Interviewer: How does a minibinder grip a site, mostly loops, where greasy side chains sit among charged ones? The target is a Bacillales phospholipase/carboxylesterase: MQDTYYYEVKTPQNYDENKEYPILFAFHGIGHHEEFAWINFGGIMDDFIVVGVRGDMEYKNGYAYYHLEDFGKPDMETFDDCMKKMPAFIKDVIDEYPVDENHVYLGGFSQGAILSNALAMVMGDEIAGIVSMNGYVPEFLEERYGVKDVTHLDVFLSDGREDELFPPEVGRKNEKYFKEKGADVTYTTYETAHAVGDENKADVARWLLEKL

The binder starts as: SYYEFFEGATPALEDAMHQLARPTFRGVSNEEIAKIQQELAAKLSPDDQEKLKKFHDFLVKYF

Modelled complex:
Amino acid sequence: MQDTYYYEVKTPQNYDENKEYPILFAFHGIGHHEEFAWINFGGIMDDFIVVGVRGDMEYKNGYAYYHLEDFGKPDMETFDDCMKKMPAFIKDVIDEYPVDENHVYLGGFSQGAILSNALAMVMGDEIAGIVSMNGYVPEFLEERYGVKDVTHLDVFLSDGREDELFPPEVGRKNEKYFKEKGADVTYTTYETAHAVGDENKADVARWLLEKL
Amino acid sequence: SYYEFFEGATPALEDAMHQLARPTFRGVSNEEIAKIQQELAAKLSPDDQEKLKKFHDFLVKYF
């Protein structure tokens, strides 16, 4: 039996089930929760179906999608499990809502950004774009899961210039990775540490709305 | 960065930092991590105690 994630969905104002809407799945950082979606993607909620996805593992006072073996090193058993379950979960949610399947987005911060990067590469044309904030692209993706053609993919990458966990040189590696795969990459840095500030959120909302 | 804490660290300090980081990454409570930090620090030179405290503060801040 396939396990599922706890999630919450918010639909746009004047929601009409006979129309099709873009959708964004929001993935929080380690030790956080599904309300990350409303805190960080509030600017698109008049236009997008927004899904706040909670990690299925406890971590301190919050949740995680996979465990850490070490700094920057996921526990591969739980990471594999997430990579198996999350695509199926995404498809199941899409089937329950009037989604424009040409506008399926993933958005994440930290652990959620790492997950968004990984999912986009393995799901291919099922994902139109990602917002990936303060994370990295796992080096093992191609060897372990294979990667699909992502020449269609729109990518918003951002980092904090003072981020002590994933400094901007990590973000430039991410930018290079996606560009070499043929994706359309926007890369921006902000005067923050390991955090998403108001300017970052506003730019993300504008970028997403411009894709419609 | 995380790795900068390990640059030039004594073997004793490096071992203590790993013993503090592992339970942190597994989600052990901040209260229990603080107890572990105190026990590890007691075995270190005063200089290494200060460095371990800075590392502990970093872990609490981000994890």

Designer: It has to cover nonpolar surface without stranding charges away from water. All structures and binding effects here are computed predictions, not measurements.

Interviewer: Are the binder mutations Tyr3→Phe, Glu4→Asp and Phe58→Ala together expected to increase affinity?

Designer: Yes, an increase is expected, and this becomes the running best. Tyr3 touched target Phe71; without the hydroxyl, Phe3 also reaches target Gly72 and Phe166. Asp4 meets target Pro167, where Glu4 had no steady contact. Ala58 gives up packing on target Glu164 and only grazes Leu165. The pose shifts and binder His18 gains a hydrogen bond to target Asp70, so no single mutation can take the credit.

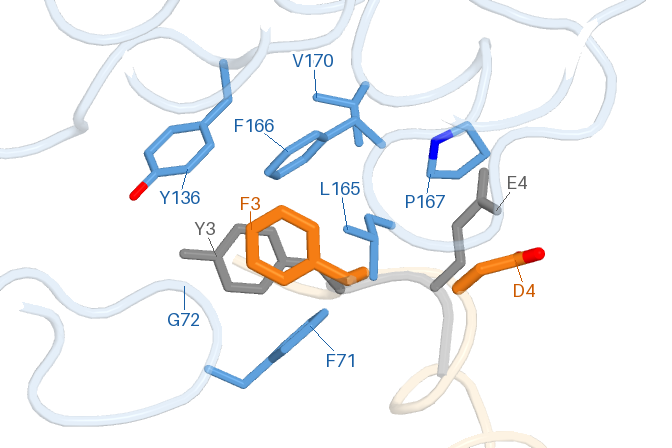
Tyr3→Phe and Glu4→Asp near target Phe71, Phe166 and Pro167, with the old binder laid onto the new pose, old side chains gray, new ones orange and target residues blue. Here and below, any dashes link polar atoms that lie close in one sampled model; the description keeps to bonds found in a majority of the models.

Interviewer: Does Ala21→His impair binding?

Designer: Yes, predicted binding is badly impaired. Ala21, in the first helix, lightly brushes target Asp70 and Phe71. With histidine there is no reliable pose, perhaps because the ring does not fit.

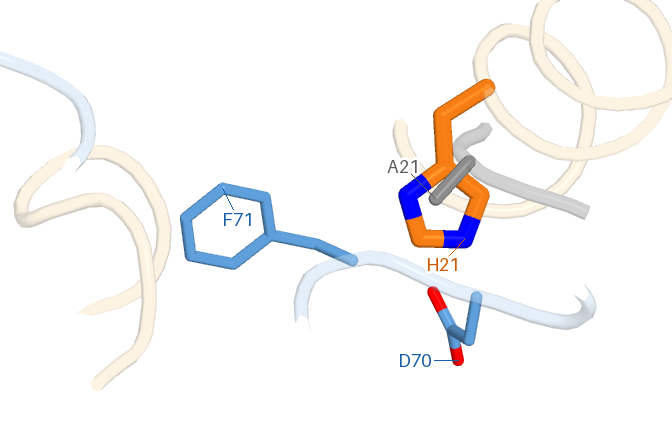
Ala21→His beside target Asp70 and Phe71.

Interviewer: Up, down or flat for Phe25→Ala, Phe55→His and Tyr62→Thr?

Designer: Sharply down in the prediction, with no dependable placement. Phe25 covered target Leu68, Asp70 and Phe71; Phe55 touched Phe71; Tyr62 lay against target Glu164, Leu165 and His194. Losing so much aromatic surface probably hurts, though the effects cannot be separated.

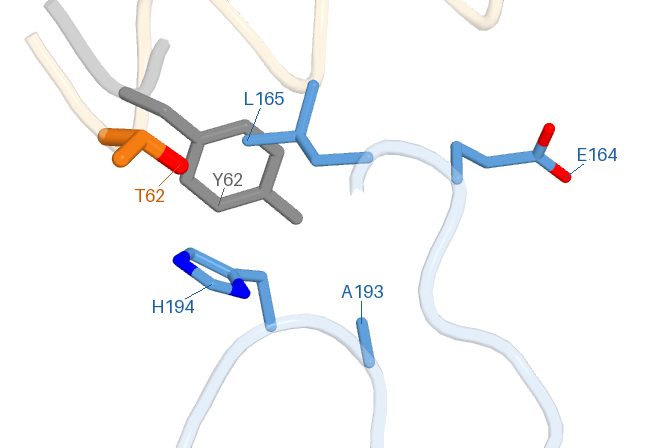
Tyr62→Thr near target Glu164, Leu165 and His194.

Interviewer: Should His18→Arg, Ala21→Met and Ala41→Ser raise affinity?

Designer: No, a decrease is expected. Arg18 replaces a hydrogen bond to target Asp70 with a salt bridge, Met21 packs against target Asp70 and Phe71, and position 41 stays off the interface. But binder Phe3, Asp4 and Arg22 each lose a packing contact, which may outweigh those gains.

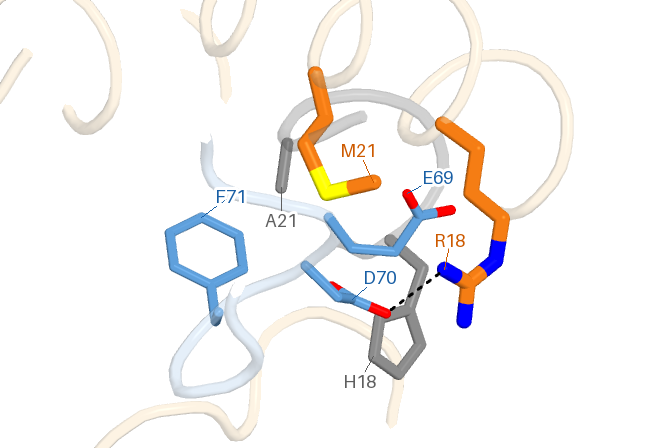
Ala21→Met and His18→Arg beside target Glu69, Asp70 and Phe71.

Interviewer: Does Tyr62→Ile weaken binding?

Designer: Yes, greatly, by prediction. In the third helix, isoleucine still touches target Leu165 and His194 but loses tyrosine's packing and hydrogen bond with Glu164. Binder Phe3 and Asp4 also lose contacts, so the damage may extend beyond that bond.

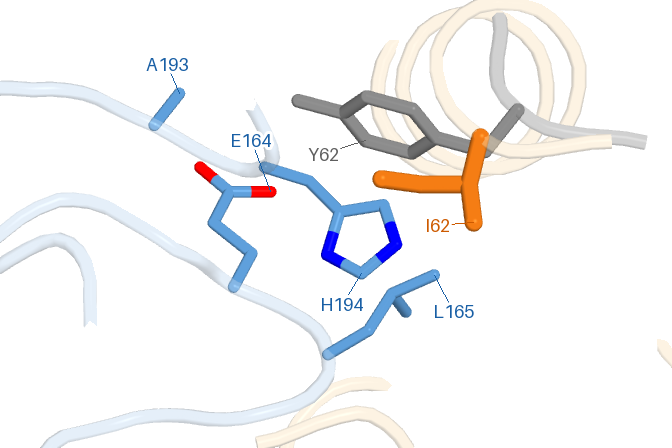
Tyr62→Ile near target Glu164, Leu165 and His194.

Interviewer: Which way does Phe25→Tyr move binding?

Designer: Far down, as modelled. Both rings, at the first helix, contact target Leu68, Asp70 and Phe71, while binder Phe3 slips off target Gly72 and Phe166, and Asp4 off Pro167. The added hydroxyl may be hard to accommodate, but the local contacts do not show why.

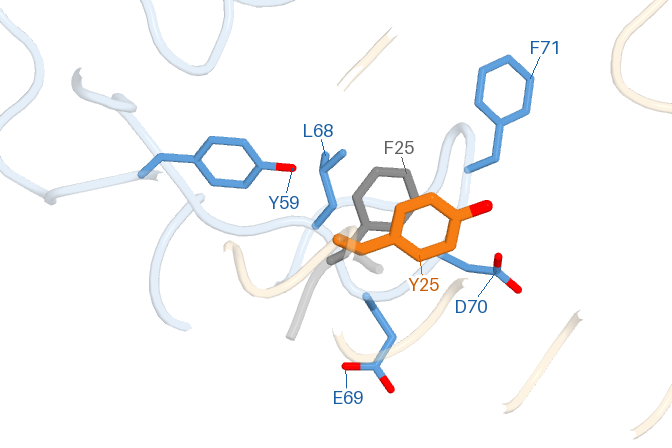
Phe25→Tyr beside target Leu68, Asp70 and Phe71.

Interviewer: Is higher affinity expected from Phe3→His, Arg22→Lys and Leu59→Tyr?

Designer: No, lower affinity is expected. His3 loses phenylalanine's hold on target Phe71, Gly72 and Phe166, and Lys22 loses arginine's salt bridge to target Asp70. Tyr59 keeps leucine's contact with Phe71, adding target Leu165 and a hydrogen bond to the Glu164 backbone. In the shifted pose, that apparently fails to compensate.

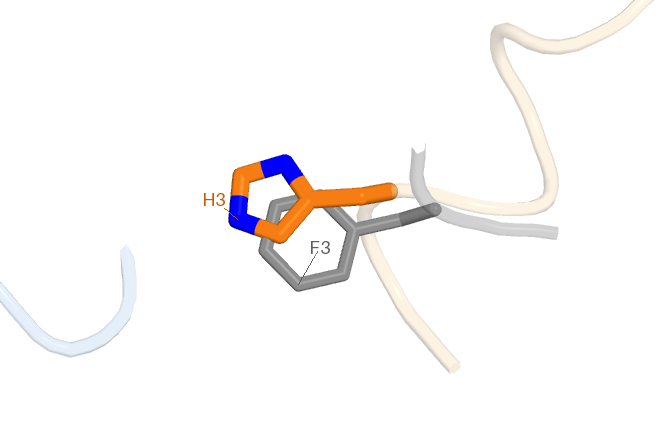
Phe3→His, with the old binder laid onto the new pose and no target residue near enough to draw.

Interviewer: Does His18→Lys hurt binding?

Designer: Yes, predicted binding suffers. His18 packed against target Asp70 and hydrogen-bonded to it, whereas lysine makes no lasting contact. An opposite charge on a flexible chain seems a poor substitute for a well-placed ring.

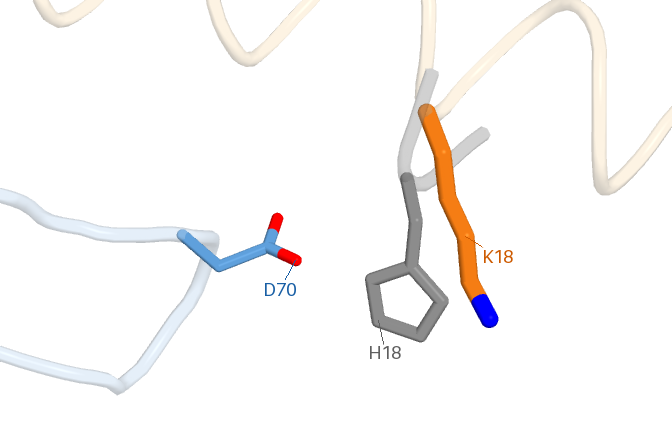
His18→Lys near target Asp70.

Interviewer: Up, down or flat for Phe3→Thr, Phe55→Gln and Leu59→Asp?

Designer: Steeply down in the prediction, with no trustworthy pose. All three original side chains touched target Phe71. Surrounding that ring with polar groups, one of them charged, plausibly dismantles a hydrophobic cluster.

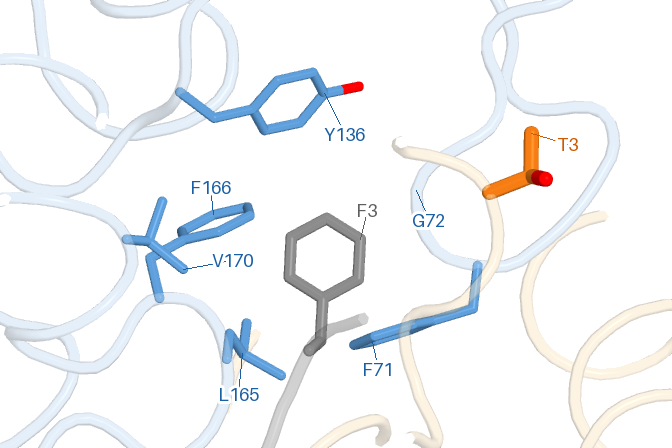
Phe3→Thr near target Phe71, Gly72 and Phe166, with the mutant laid onto the earlier pose.

Interviewer: Is Phe25→Met expected to increase affinity?

Designer: Yes, an increase is expected, making this the running best. Methionine keeps target Leu68 and Asp70 but lets go of Phe71, while binder Lys61 gains a salt bridge to target Glu164. A flexible nonpolar chain may let the binder settle differently.

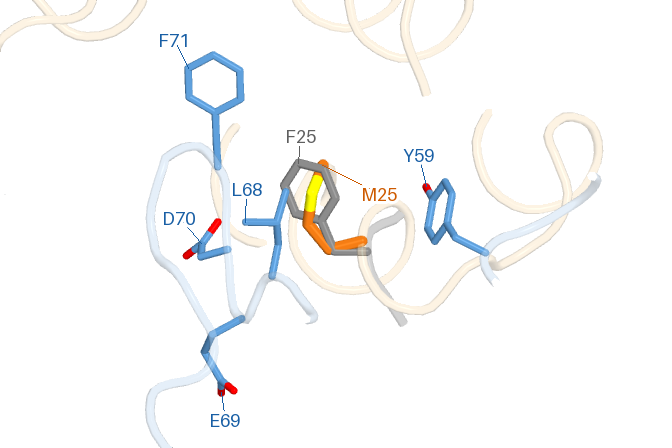
Phe25→Met beside target Leu68, Asp70 and Phe71.

Interviewer: Do Asp4→Trp, Met25→His and Ala58→Val impair binding?

Designer: Yes, modelled binding weakens. Trp4 keeps target Pro167, adds Glu164 and removes a like charge near target Glu169. Val58 packs against target Glu164 and Leu165, more than alanine did. His25 touches the same residues as methionine, but binder Thr24 loses its backbone hydrogen bond to target Tyr59. A polar ring may suit target Leu68 poorly, though nothing isolates that.

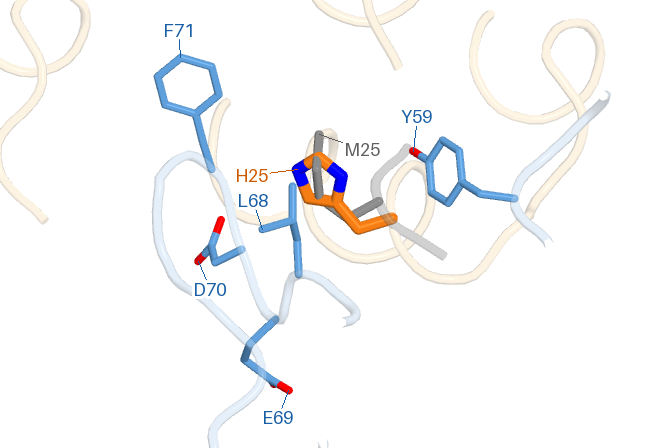
Met25→His beside target Tyr59, Leu68 and Asp70.

Interviewer: Which way for Phe3→Tyr, Met25→Phe and Ser45→Asn?

Designer: Down, by prediction. Phe25 regains target Phe71, and loop position 45 stays out of contact. Tyr3 loses all of phenylalanine's packing, on target Phe71, Gly72, Tyr136 and Phe166. That makes its hydroxyl a suspect, without proving the case.

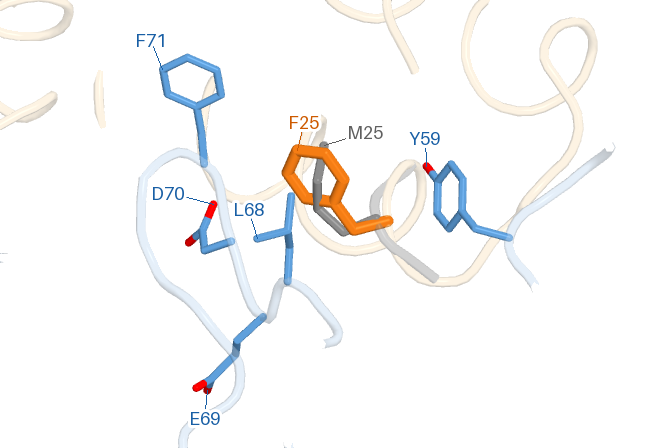
Met25→Phe beside target Leu68, Asp70 and Phe71.

Interviewer: Should Met25→Leu strengthen binding?

Designer: No, a large decrease is expected. Leucine keeps methionine's contacts with target Leu68 and Asp70, and even makes a backbone hydrogen bond to target Tyr59. The contacts do not explain the drop; its branched shape may fit badly.

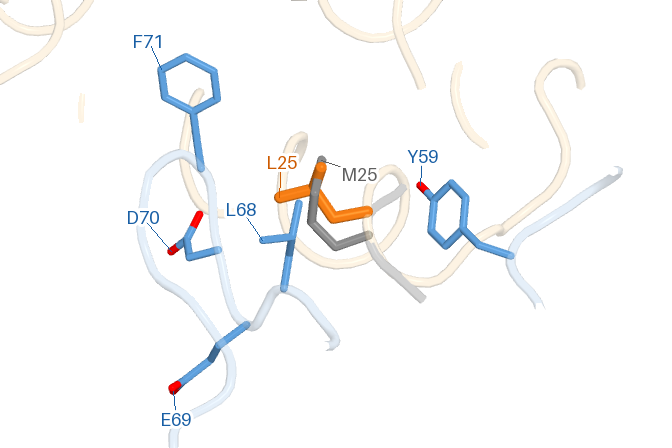
Met25→Leu beside target Tyr59, Leu68 and Asp70.

Interviewer: Does Phe63→Ile impair binding?

Designer: Yes, predicted binding is impaired. The terminal residue keeps target Leu165 and its backbone hydrogen bond to target Lys60, but no longer reaches Ile30. Binder Lys61 and Tyr62 also lose target Glu164, despite a new salt bridge from binder Arg26 to target Glu69. The larger ring may anchor this end better.

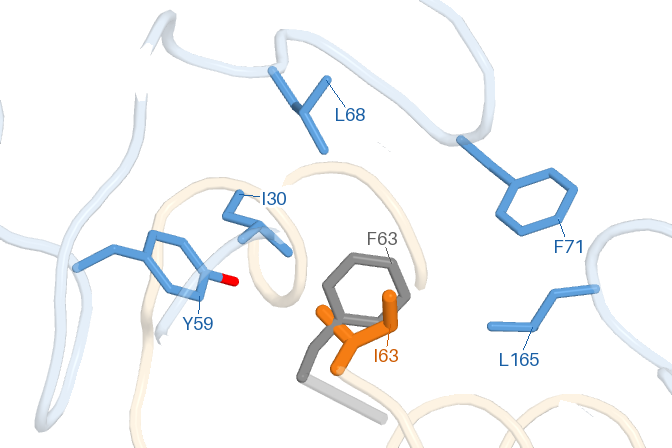
Phe63→Ile among target Ile30, Leu68 and Leu165.

Interviewer: Up, down or flat for Phe5→Tyr, Met17→Leu and Met25→Phe?

Designer: Up in the prediction, and this becomes the running best. Position 5, in the opening loop, moves from target Glu164 to Val170 and Lys173. Position 17 has no steady contact either way, and Phe25 recovers target Phe71. As the pose shifts, binder Tyr2 gains target Tyr136, Val170 and a hydrogen bond to the Leu165 backbone. That reseated loop may be the benefit, but the credit belongs to the combination.

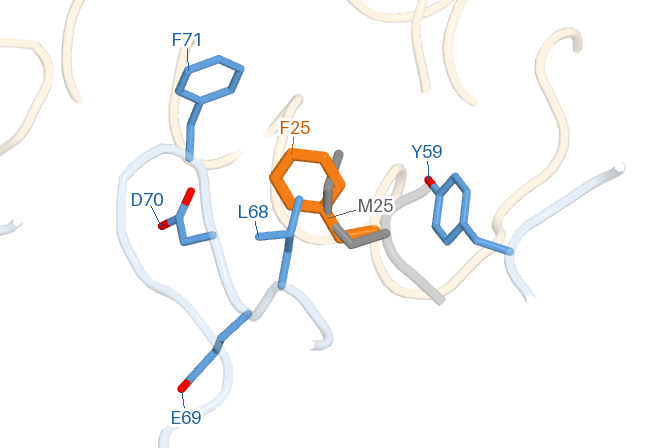
Met25→Phe beside target Leu68, Asp70 and Phe71.

Interviewer: Is Tyr62→Asn expected to increase affinity?

Designer: No, essentially no change is expected, so tyrosine stays. Asparagine keeps the packing on target Leu165 and His194 but drops the hydrogen bond to the His194 backbone. In this pose, neither the ring nor that bond seems essential.

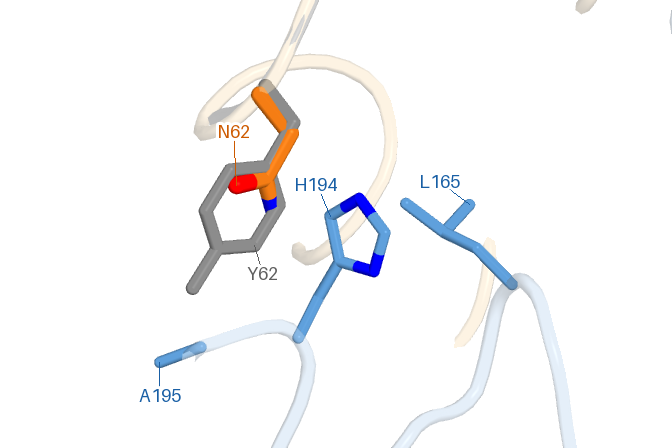
Tyr62→Asn near target Leu165, His194 and Ala195.

Interviewer: Which design is best overall?

Designer: The one carrying Tyr3→Phe, Glu4→Asp, Phe5→Tyr, Met17→Leu and Phe58→Ala. Its modelled interface is confident, and it is predicted to bind far better than the start: SYFDYFEGATPALEDALHQLARPTFRGVSNEEIAKIQQELAAKLSPDDQEKLKKFHDALVKYF

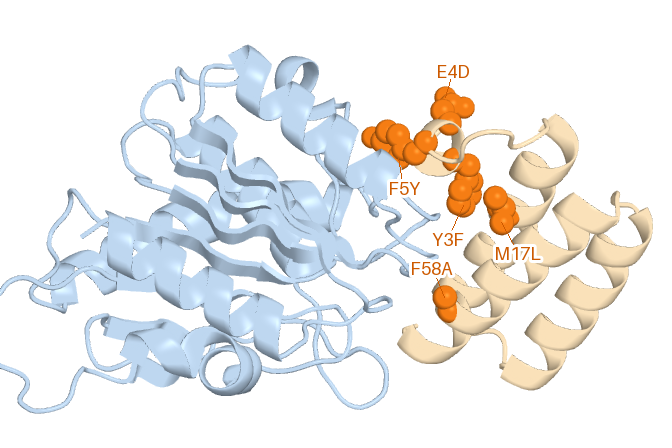
The final complex, with the target pale blue, the binder pale orange and side chains that differ from the start as orange spheres.

Interviewer: What does this target want from a binder?

Designer: The predictions favor hydrophobic cover for target Phe71 and Leu165, supplied by binder Phe3, Phe25, Phe55, Leu59 and Phe63. Binder Tyr2 and Tyr5 extend that surface toward target Val170, while His18 and Arg22 give target Asp70 polar partners.

Position 25 favors methionine or phenylalanine, depending on its surroundings, over tyrosine or leucine. Position 62 accepts tyrosine or asparagine in the final pose, whereas isoleucine fares badly in an earlier one. Alanine is enough at 58. The predictions argue against histidine at 21, lysine at 18, isoleucine at 63, and polar replacements for the cluster around target Phe71.